# Nanobody mutations at the C-terminal surface of ClpP

The nanobody covers a patch near the C-terminus of peptidase S14 ClpP from Hyphomicrobiales, where a helix leads through a loop into a strand. Nonpolar side chains and glycines make up much of this surface, with charged and polar residues among them. All structures and outcomes here come from computation, with no experiment behind them.

Target sequence: MEGWDLEHPARHSMTFHDDSVSHEQDRSAPSRDKLLFQPNISINGLIDDETVSFFLGRLETVRKDGQDMIMELNTSGGDADAARRVALEVRLFRRHSGRNAFCVGKTKVYSAGVTIFAAFPKQNRFLTEDAVLLVHERRMETNIALNGPMQSCIQVVREQLALLETSQRLEMEGFRELVEGSSLSADELYRQATQNCYIHAAEALTLGMIGGVLR

Starting nanobody: QVQLQESGGGLVQAGGSLRLSCTASGRTISRFIMGWFRQAPGKEREFVATVYGKGGHTDYADSVKGRFTISRDNAKNTVYLQMNSLKPEDTAVYYCAAIDIYDALPGGEYEYWGQGTQVTVSS

This is the structural model for those sequences.
Amino acid sequence: MEGWDLEHPARHSMTFHDDSVSHEQDRSAPSRDKLLFQPNISINGLIDDETVSFFLGRLETVRKDGQDMIMELNTSGGDADAARRVALEVRLFRRHSGRNAFCVGKTKVYSAGVTIFAAFPKQNRFLTEDAVLLVHERRMETNIALNGPMQSCIQVVREQLALLETSQRLEMEGFRELVEGSSLSADELYRQATQNCYIHAAEALTLGMIGGVLR
Amino acid sequence: QVQLQESGGGLVQAGGSLRLSCTASGRTISRFIMGWFRQAPGKEREFVATVYGKGGHTDYADSVKGRFTISRDNAKNTVYLQMNSLKPEDTAVYYCAAIDIYDALPGGEYEYWGQGTQVTVSS
Repeated sequence: MEGWDLEHPARHSMTFHDDSVSHEQDRSAPSRDKLLFQPNISINGLIDDETVSFFLGRLETVRKDGQDMIMELNTSGGDADAARRVALEVRLFRRHSGRNAFCVGKTKVYSAGVTIFAAFPKQNRFLTEDAVLLVHERRMETNIALNGPMQSCIQVVREQLALLETSQRLEMEGFRELVEGSSLSADELYRQATQNCYIHAAEALTLGMIGGVLR
Repeated sequence: QVQLQESGGGLVQAGGSLRLSCTASGRTISRFIMGWFRQAPGKEREFVATVYGKGGHTDYADSVKGRFTISRDNAKNTVYLQMNSLKPEDTAVYYCAAIDIYDALPGGEYEYWGQGTQVTVSS
């Protein structure tokens, strides 16, 4: 019998495609049920050093059991450097473990949480139907005390400028990571972030920023 | 329930152009991810192009990048495939497909399919 059976055209349908080619090992995507109900790392709440310690403990277990990483993430944000630490470990796991990493944002993924979310490959990012991403410009609140000789005051200001410039560069790197391969440019995201950029789950998918919306 | 009807297929010489249309009925396509697939005789159905939404992300098979353009007109409930610089290897039945954005996952299948329209490219 020739292979012209059209009884089930859906069996020959392609996967939901994007144009990025991952350097991670190619594996079957987990089921909707596994993504929704079987995360092996749960981050819920503010991101701080305790979050990092909890995450590292869970990551040790994930490494030992040989499974892909499946993170669920619900957060209003928190400490940017703590978030960058978690994001680093996600990237190291992706690069060195031979396993895949997936993230499911649930309800909210705000601010520093977006840094963690963006560390996952675009096609391995998911949002529940109710979920919202919030990207906003990083804010600094500090007082600069200028007491003493003129040269000392100049040096204090230069040190603060260097901190601000470094923070801005890191912020832009995070924006580029989030939007890579999507219809939204990093420059446009930055411009919207200056006035709080809320991206709902369906919009994130339409822009090509995530792999799917879960119900 | 969504019903999809393709049109615009036909015979064309190599180097020529065709524009396929797919009109949906039953529901508006505004919430749907739309795609085009094709199947040549003796071959498996292959992905051609997809569009996520109005002004949204598009994606193409490598074999058609730069020659084919997918677009949608939600007001007319229609998705298009503009095919330029056609080659004999583009000869196939072309299928329109749709899936609700909330049902779409990587590695998943499109839910609704048209009956197909034949495109034949002569050398």

Initially, the binder's CDR2 lies against target residues Leu205 to Gly208, while CDR3 reaches target Arg32, Phe126 and Arg215. Each mutant is compared with the parent sequence, the best design up to that point. Mutations are always in the binder, and numbering is sequential along each chain.

## Gly56Thr, His57Phe and Leu105Phe

Combining Gly56Thr, His57Phe and Leu105Phe sharply decreases predicted affinity, so the parent sequence stays. In the parent, binder Gly56 grazes target Ser183 and Thr206, His57 shares a backbone hydrogen bond with target Thr206, and Leu105 rests on target Arg32 and Phe126. The mutant cannot be placed reliably, leaving the cause unresolved.

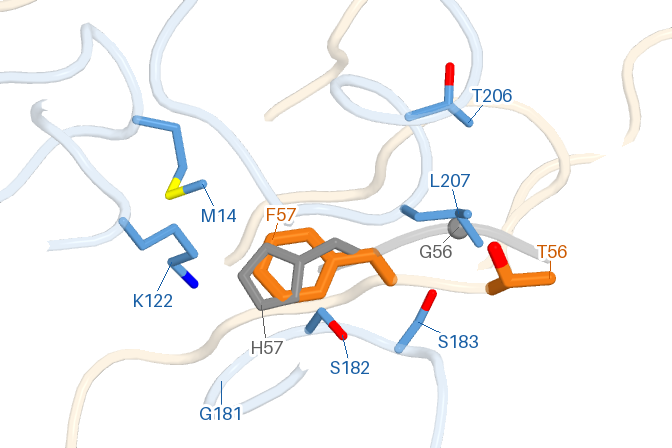
His57Phe and Gly56Thr near target Ser183, Thr206 and Leu207, with old side chains gray, new ones orange and target residues blue. In every panel, a dashed line is a polar contact in that particular model; the text counts only contacts that most of the models share.

## Ala104Tyr, Leu105Phe and Glu111Asp

The mutant with Ala104Tyr, Leu105Phe and Glu111Asp ranks higher and becomes the parent sequence. In CDR3, Ala104 only brushes target residues 211 to 213, whereas Tyr104 lies against target Leu205 in a shifted pose. Phe105 keeps leucine's partners and adds target Ser31, Leu35 and Leu214. Neither residue at 111 makes a lasting contact. The rings plausibly bury more nonpolar surface, though this mutant cannot divide the credit.

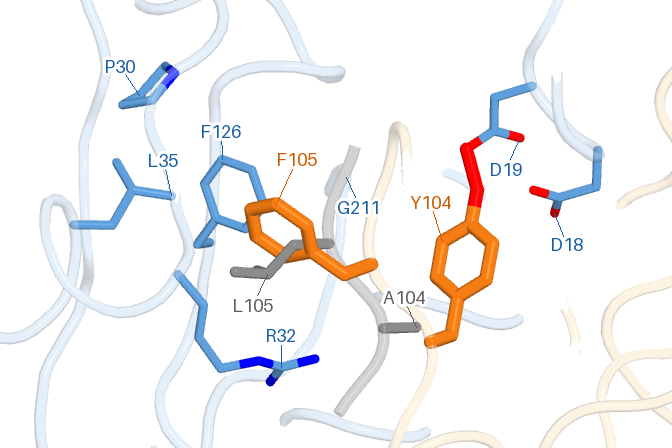
Leu105Phe and Ala104Tyr with target Arg32, Leu35, Phe126 and Gly211.

## Phe105Leu

Reverting with Phe105Leu leaves predicted affinity about the same, and Phe105 stays. Leucine gives up target Ser31, Leu35 and Leu214 but still covers Arg32 and Phe126, suggesting that the ring's extra reach adds little.

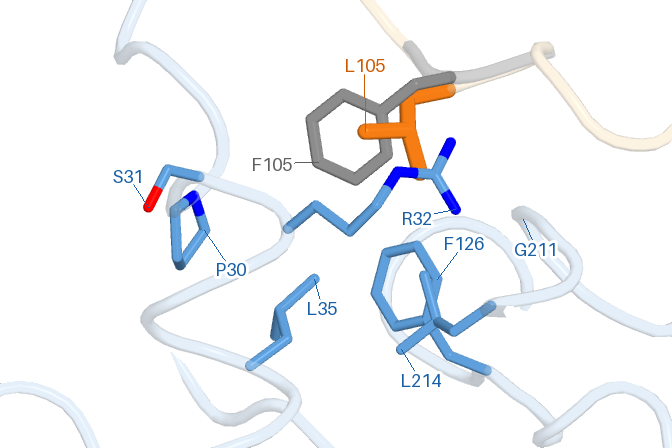
Phe105Leu among target Ser31, Arg32, Leu35, Phe126 and Leu214.

## Tyr104Ala and Phe105Leu

The double reversion Tyr104Ala and Phe105Leu ranks lower and is dropped. Leu105 again covers less surface, Ala104 loses target Leu205, and binder Asp103 loses its backbone hydrogen bond to target Arg32. Since Phe105Leu alone is neutral, the comparison points to Tyr104 as the useful ring.

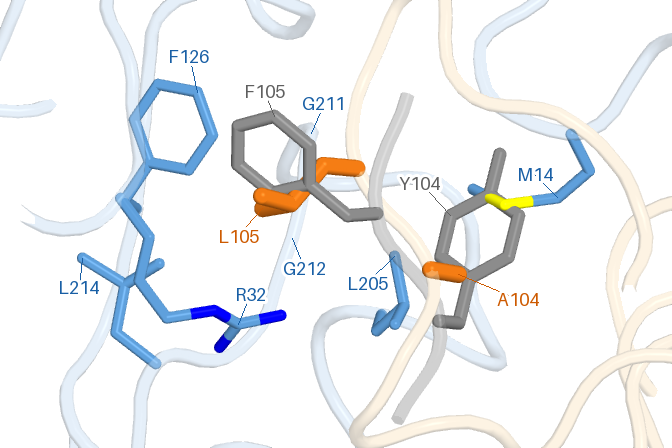
Phe105Leu and Tyr104Ala with target Arg32, Phe126 and Leu205.

## Arg31Glu and Lys54Asp

With Arg31Glu and Lys54Asp, predicted affinity increases, and both are carried forward. Arg31 in CDR1 sits near the similarly charged target Arg215. Glu31 has no stable contact, nor does either residue at 54 in CDR2. Relief of charge repulsion is a reasonable explanation, since the gain comes even as binder Tyr52 and Ile101 lose their packing against target Leu205, but neither mutation is tested alone.

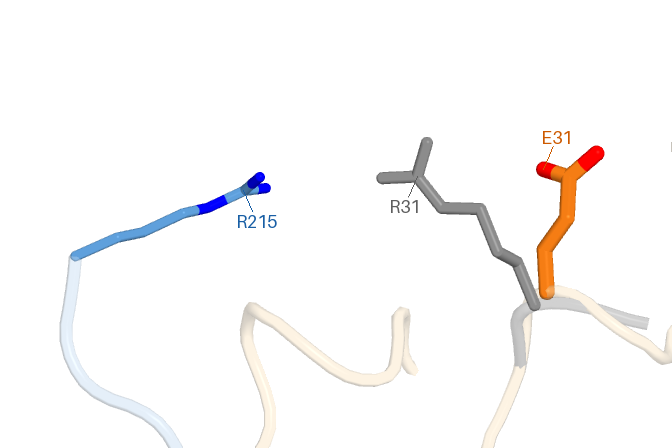
Arg31Glu beside target Arg215.

## Tyr102His and Tyr104Asn

Together, Tyr102His and Tyr104Asn are strongly disfavored by the calculation and are not kept. Binder Tyr102 spans target Glu129, Ala202, Val213 and Arg215, while Tyr104 covers target Leu205. Smaller, more polar side chains may cover these surfaces poorly, although no dependable pose is available to confirm it.

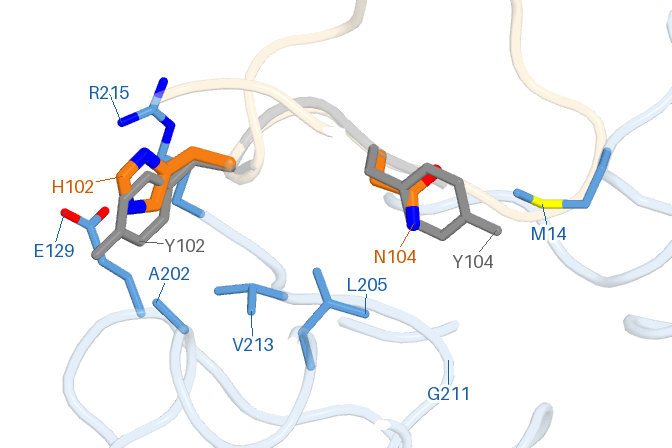
Tyr102His and Tyr104Asn, laid onto the parent's pose, near target Glu129, Leu205 and Arg215.

## Tyr52Leu, Gly56Lys and Tyr102Met

With Tyr52Leu, Gly56Lys and Tyr102Met, the design ranks far lower, and the parent sequence stands. Met102 retains the tyrosine's partners and adds a backbone hydrogen bond to target Arg215. Leu52 loses the packing against target Thr206, and Lys56 only skims target Ser183. CDR2 seems the likelier source of the loss, despite new contacts with target Ser182 and Ser183.

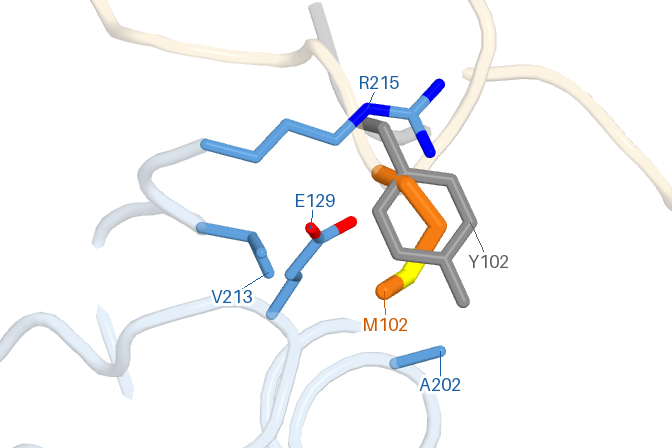
Tyr102Met against target Glu129, Ala202, Val213 and Arg215.

## Phe105Leu in the Glu31, Asp54 background

Repeating Phe105Leu leaves the ranking essentially unchanged, so phenylalanine remains. Contacts with target Leu35 and Leu214 disappear, while those with Arg32 and Phe126 persist. An aliphatic side chain again appears sufficient.

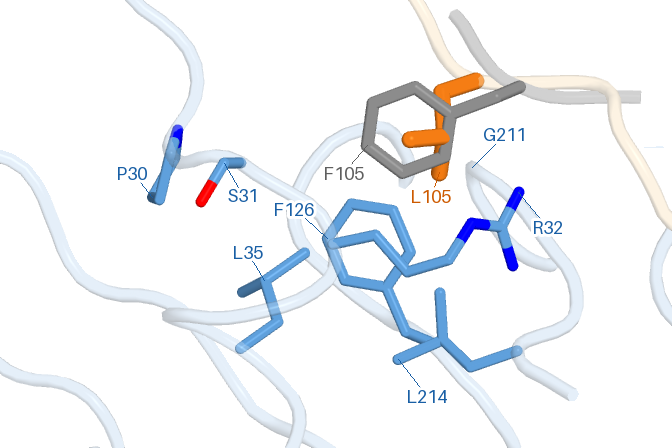
Phe105Leu beside target Arg32, Leu35, Phe126 and Leu214.

## Ile33Met, Tyr52Gly and Pro106Lys

The combination of Ile33Met, Tyr52Gly and Pro106Lys ranks far lower and is set aside. It alters a contact in each CDR: binder Ile33 against target Leu205, Tyr52 against target Thr206, and Pro106 against target Phe126 and Gly211. Removing an aromatic ring and placing a charge beside a nonpolar patch could both be costly, but the mutant has no trustworthy pose and no one mutation can be blamed.

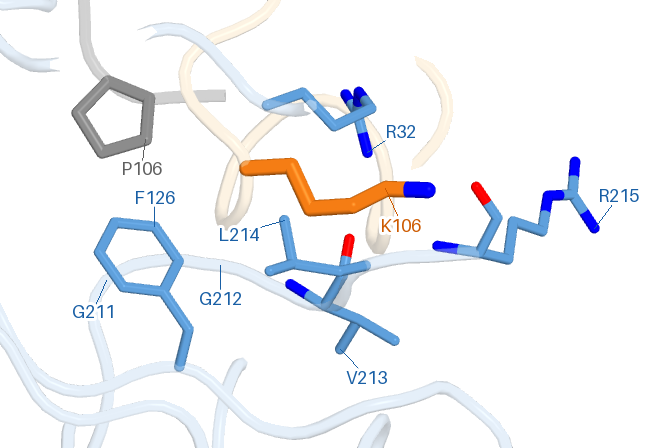
Pro106Lys, laid onto the parent's pose, near target Phe126, Gly211 and Leu214.

## Tyr104Ala

On its own, Tyr104Ala greatly decreases predicted affinity and is discarded. Ala104 makes a backbone hydrogen bond to target Arg32, but both this position and binder Ile33 lose target Leu205. The tyrosine probably helps bury that leucine and steady the surrounding pose.

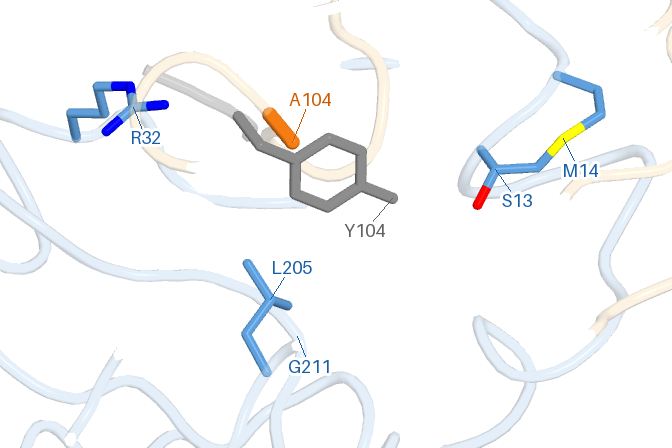
Tyr104Ala with target Arg32, Leu205 and Gly211.

## Gly53Leu

Gly53Leu is heavily disfavored by the calculation, so glycine stays. Either residue at this CDR2 position makes only glancing contact with target Thr206, and in the shifted pose binder Tyr52 and Ile101 even regain target Leu205. The contacts do not explain the loss. One possibility is that the loop needs a backbone shape that glycine adopts more easily.

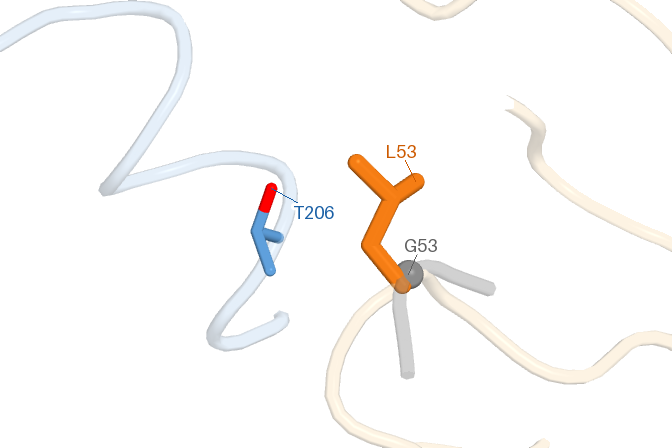
Gly53Leu beside target Thr206.

## Phe32Leu

Phe32Leu increases predicted affinity and joins the parent sequence. Neither side chain at this CDR1 position has a steady partner on the target, but the pose shifts. Binder Tyr52 returns to target Leu205, and Gly55 gains backbone hydrogen bonds to target Ser183 and Thr206. The effect appears indirect, perhaps because the smaller residue lets the neighboring CDR2 settle against the end of the target helix.

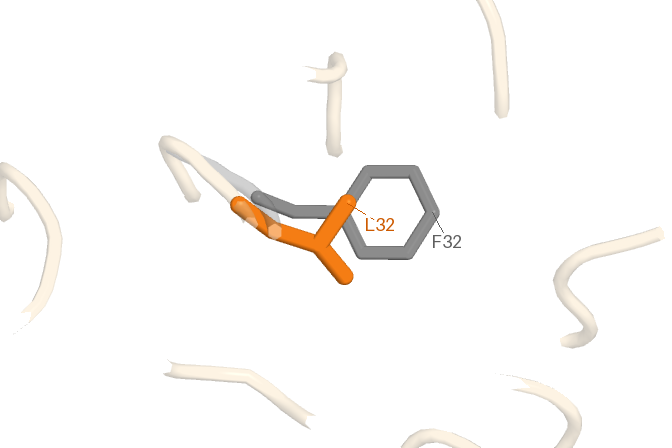
Phe32Leu, with no target residue close enough to be drawn.

## Pro106Val

After Pro106Val, predicted affinity decreases steeply, and proline is retained. In the parent, this CDR3 residue sits against target Phe126 and Gly211, while the valine mutant yields no reliable placement. Valine is also small and nonpolar, so the result suggests that proline's ring shape or its restraint on the backbone matters more than hydrophobicity alone.

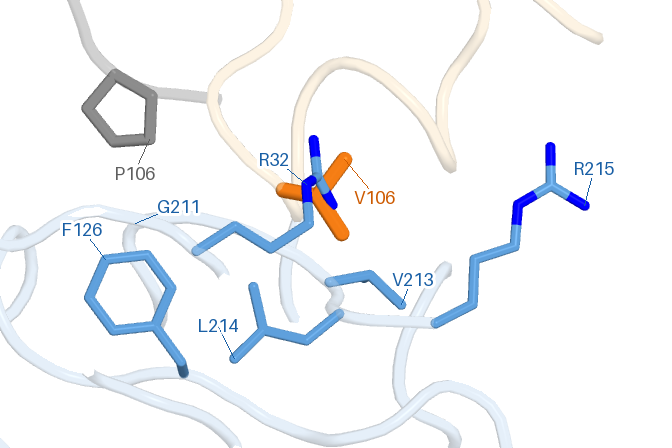
Pro106Val, laid onto the parent's pose, near target Arg32, Phe126 and Gly211.

## Gly55Tyr, Gly56Trp and Asp103Thr

The mutant carrying Gly55Tyr, Gly56Trp and Asp103Thr ranks much lower and is not adopted. In the parent, binder Gly55 hydrogen-bonds to target Ser183 and Thr206, and Gly56 lightly touches the same pair. Binder Asp103 forms a salt bridge with target Arg215 and a backbone hydrogen bond to target Arg32. Two bulky rings may crowd CDR2, and threonine cannot supply the negative charge, but the mutant's pose is too uncertain to support either explanation over the other.

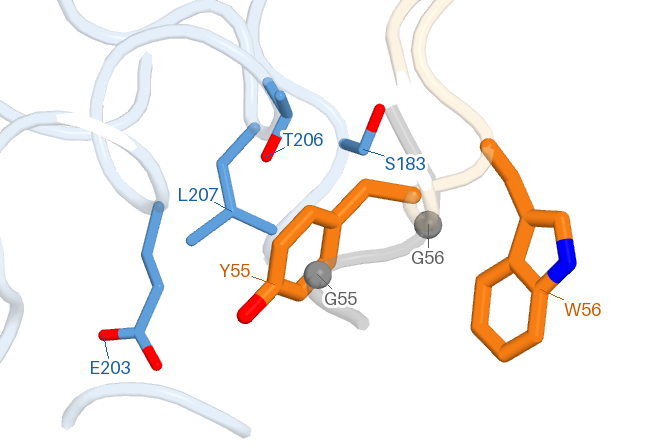
Gly55Tyr and Gly56Trp near target Ser183, Glu203, Thr206 and Leu207.

## Gly56Ser

Gly56Ser brings a large decrease in predicted affinity, leaving the parent sequence in place. Serine still grazes target Ser183 but no longer reaches Thr206. As the pose moves, binder Gly55 loses both backbone hydrogen bonds and Tyr52 loses target Leu205, the very contacts that arrive with Phe32Leu. Even a small side chain seems to disturb this turn, which fits the poor ranking of the mutants containing threonine, lysine or tryptophan here.

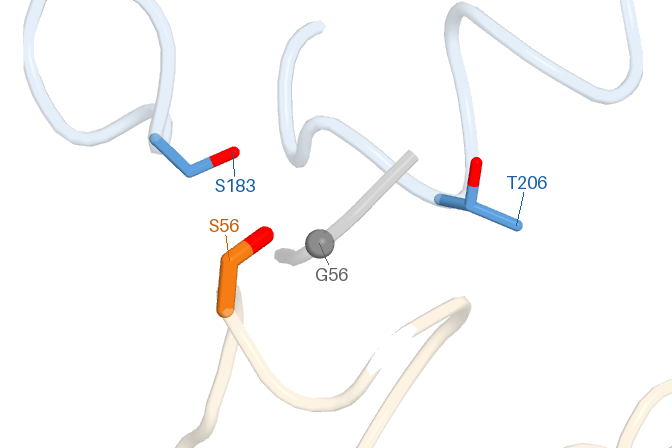
Gly56Ser beside target Ser183 and Thr206.

## Tyr52His, Tyr102Phe and Phe105Trp

Tyr52His, Tyr102Phe and Phe105Trp together are strongly disfavored by the calculation, and none is kept. Locally, the changes are modest. His52 trades packing against target Leu205 for a hydrogen bond to its backbone, Phe102 keeps the tyrosine's partners, and Trp105 loses only target Ser31.

Elsewhere in the shifted pose, binder Gly55 and His57 lose their backbone hydrogen bonds to target Thr206, and Asp103 loses its salt bridge with target Arg215. Binder Asp59 also approaches the like charge of target Glu24. These wider changes may explain the drop, though they cannot be traced to one mutation.

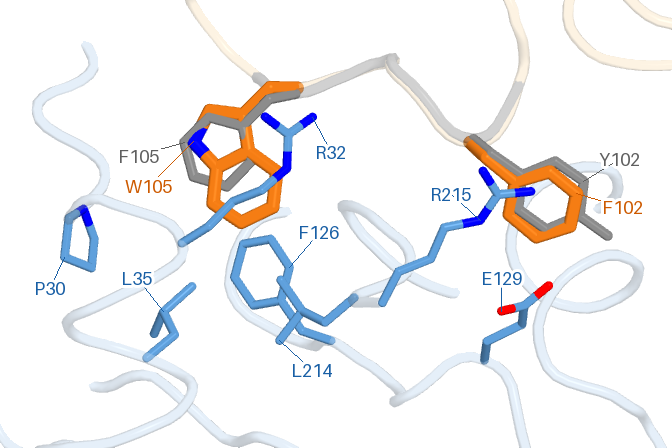
Phe105Trp and Tyr102Phe, with the parent laid onto the mutant's pose, among target Arg32, Phe126, Glu129 and Arg215.

## The resulting design

The best design overall is the Phe32Leu mutant, which also carries Arg31Glu, Lys54Asp, Ala104Tyr, Leu105Phe and Glu111Asp. It ranks far higher than the starting nanobody, and its interface is predicted with confidence.

Final nanobody: QVQLQESGGGLVQAGGSLRLSCTASGRTISELIMGWFRQAPGKEREFVATVYGDGGHTDYADSVKGRFTISRDNAKNTVYLQMNSLKPEDTAVYYCAAIDIYDYFPGGEYDYWGQGTQVTVSS

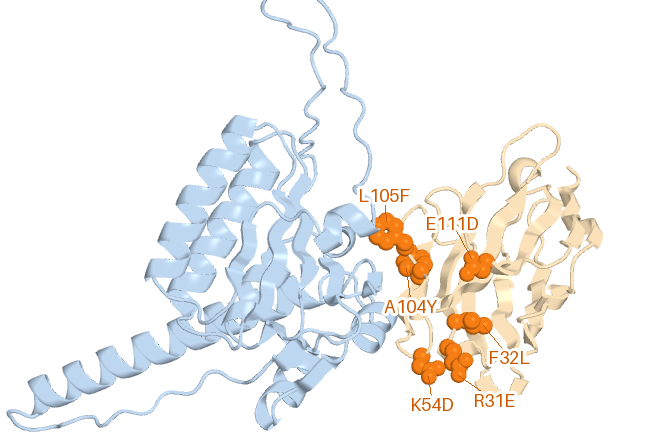
The whole final complex, with the target pale blue, the binder pale orange and the side chains that differ from the start as orange spheres.

## What this target wants from a binder

The predictions favor nonpolar cover over target Leu205, supplied by binder Ile33, Tyr52 and Tyr104, with the clearest evidence for the large ring at 104. Against target Phe126, they accept either leucine or phenylalanine at binder position 105 and prefer proline at 106.

Around target Ser183 and Thr206, the favored arrangement is a close CDR2 backbone, with hydrogen bonds from binder Gly55 and His57 and glycine kept at 53 and 56. Leucine at binder position 32 appears to help this fit indirectly. Near target Arg215, the highest-ranked design offers packing from binder Tyr102 and a salt bridge from Asp103. Acidic residues at binder positions 31 and 54 are preferred, as a pair, to basic ones.

The calculation argues against adding side chains at binder Gly53 or Gly56, shrinking Tyr104 or replacing Pro106. Every mutant that changes binder Tyr52 or Tyr102 also ranks far lower, but always alongside other mutations, so the needs of those two positions are less certain.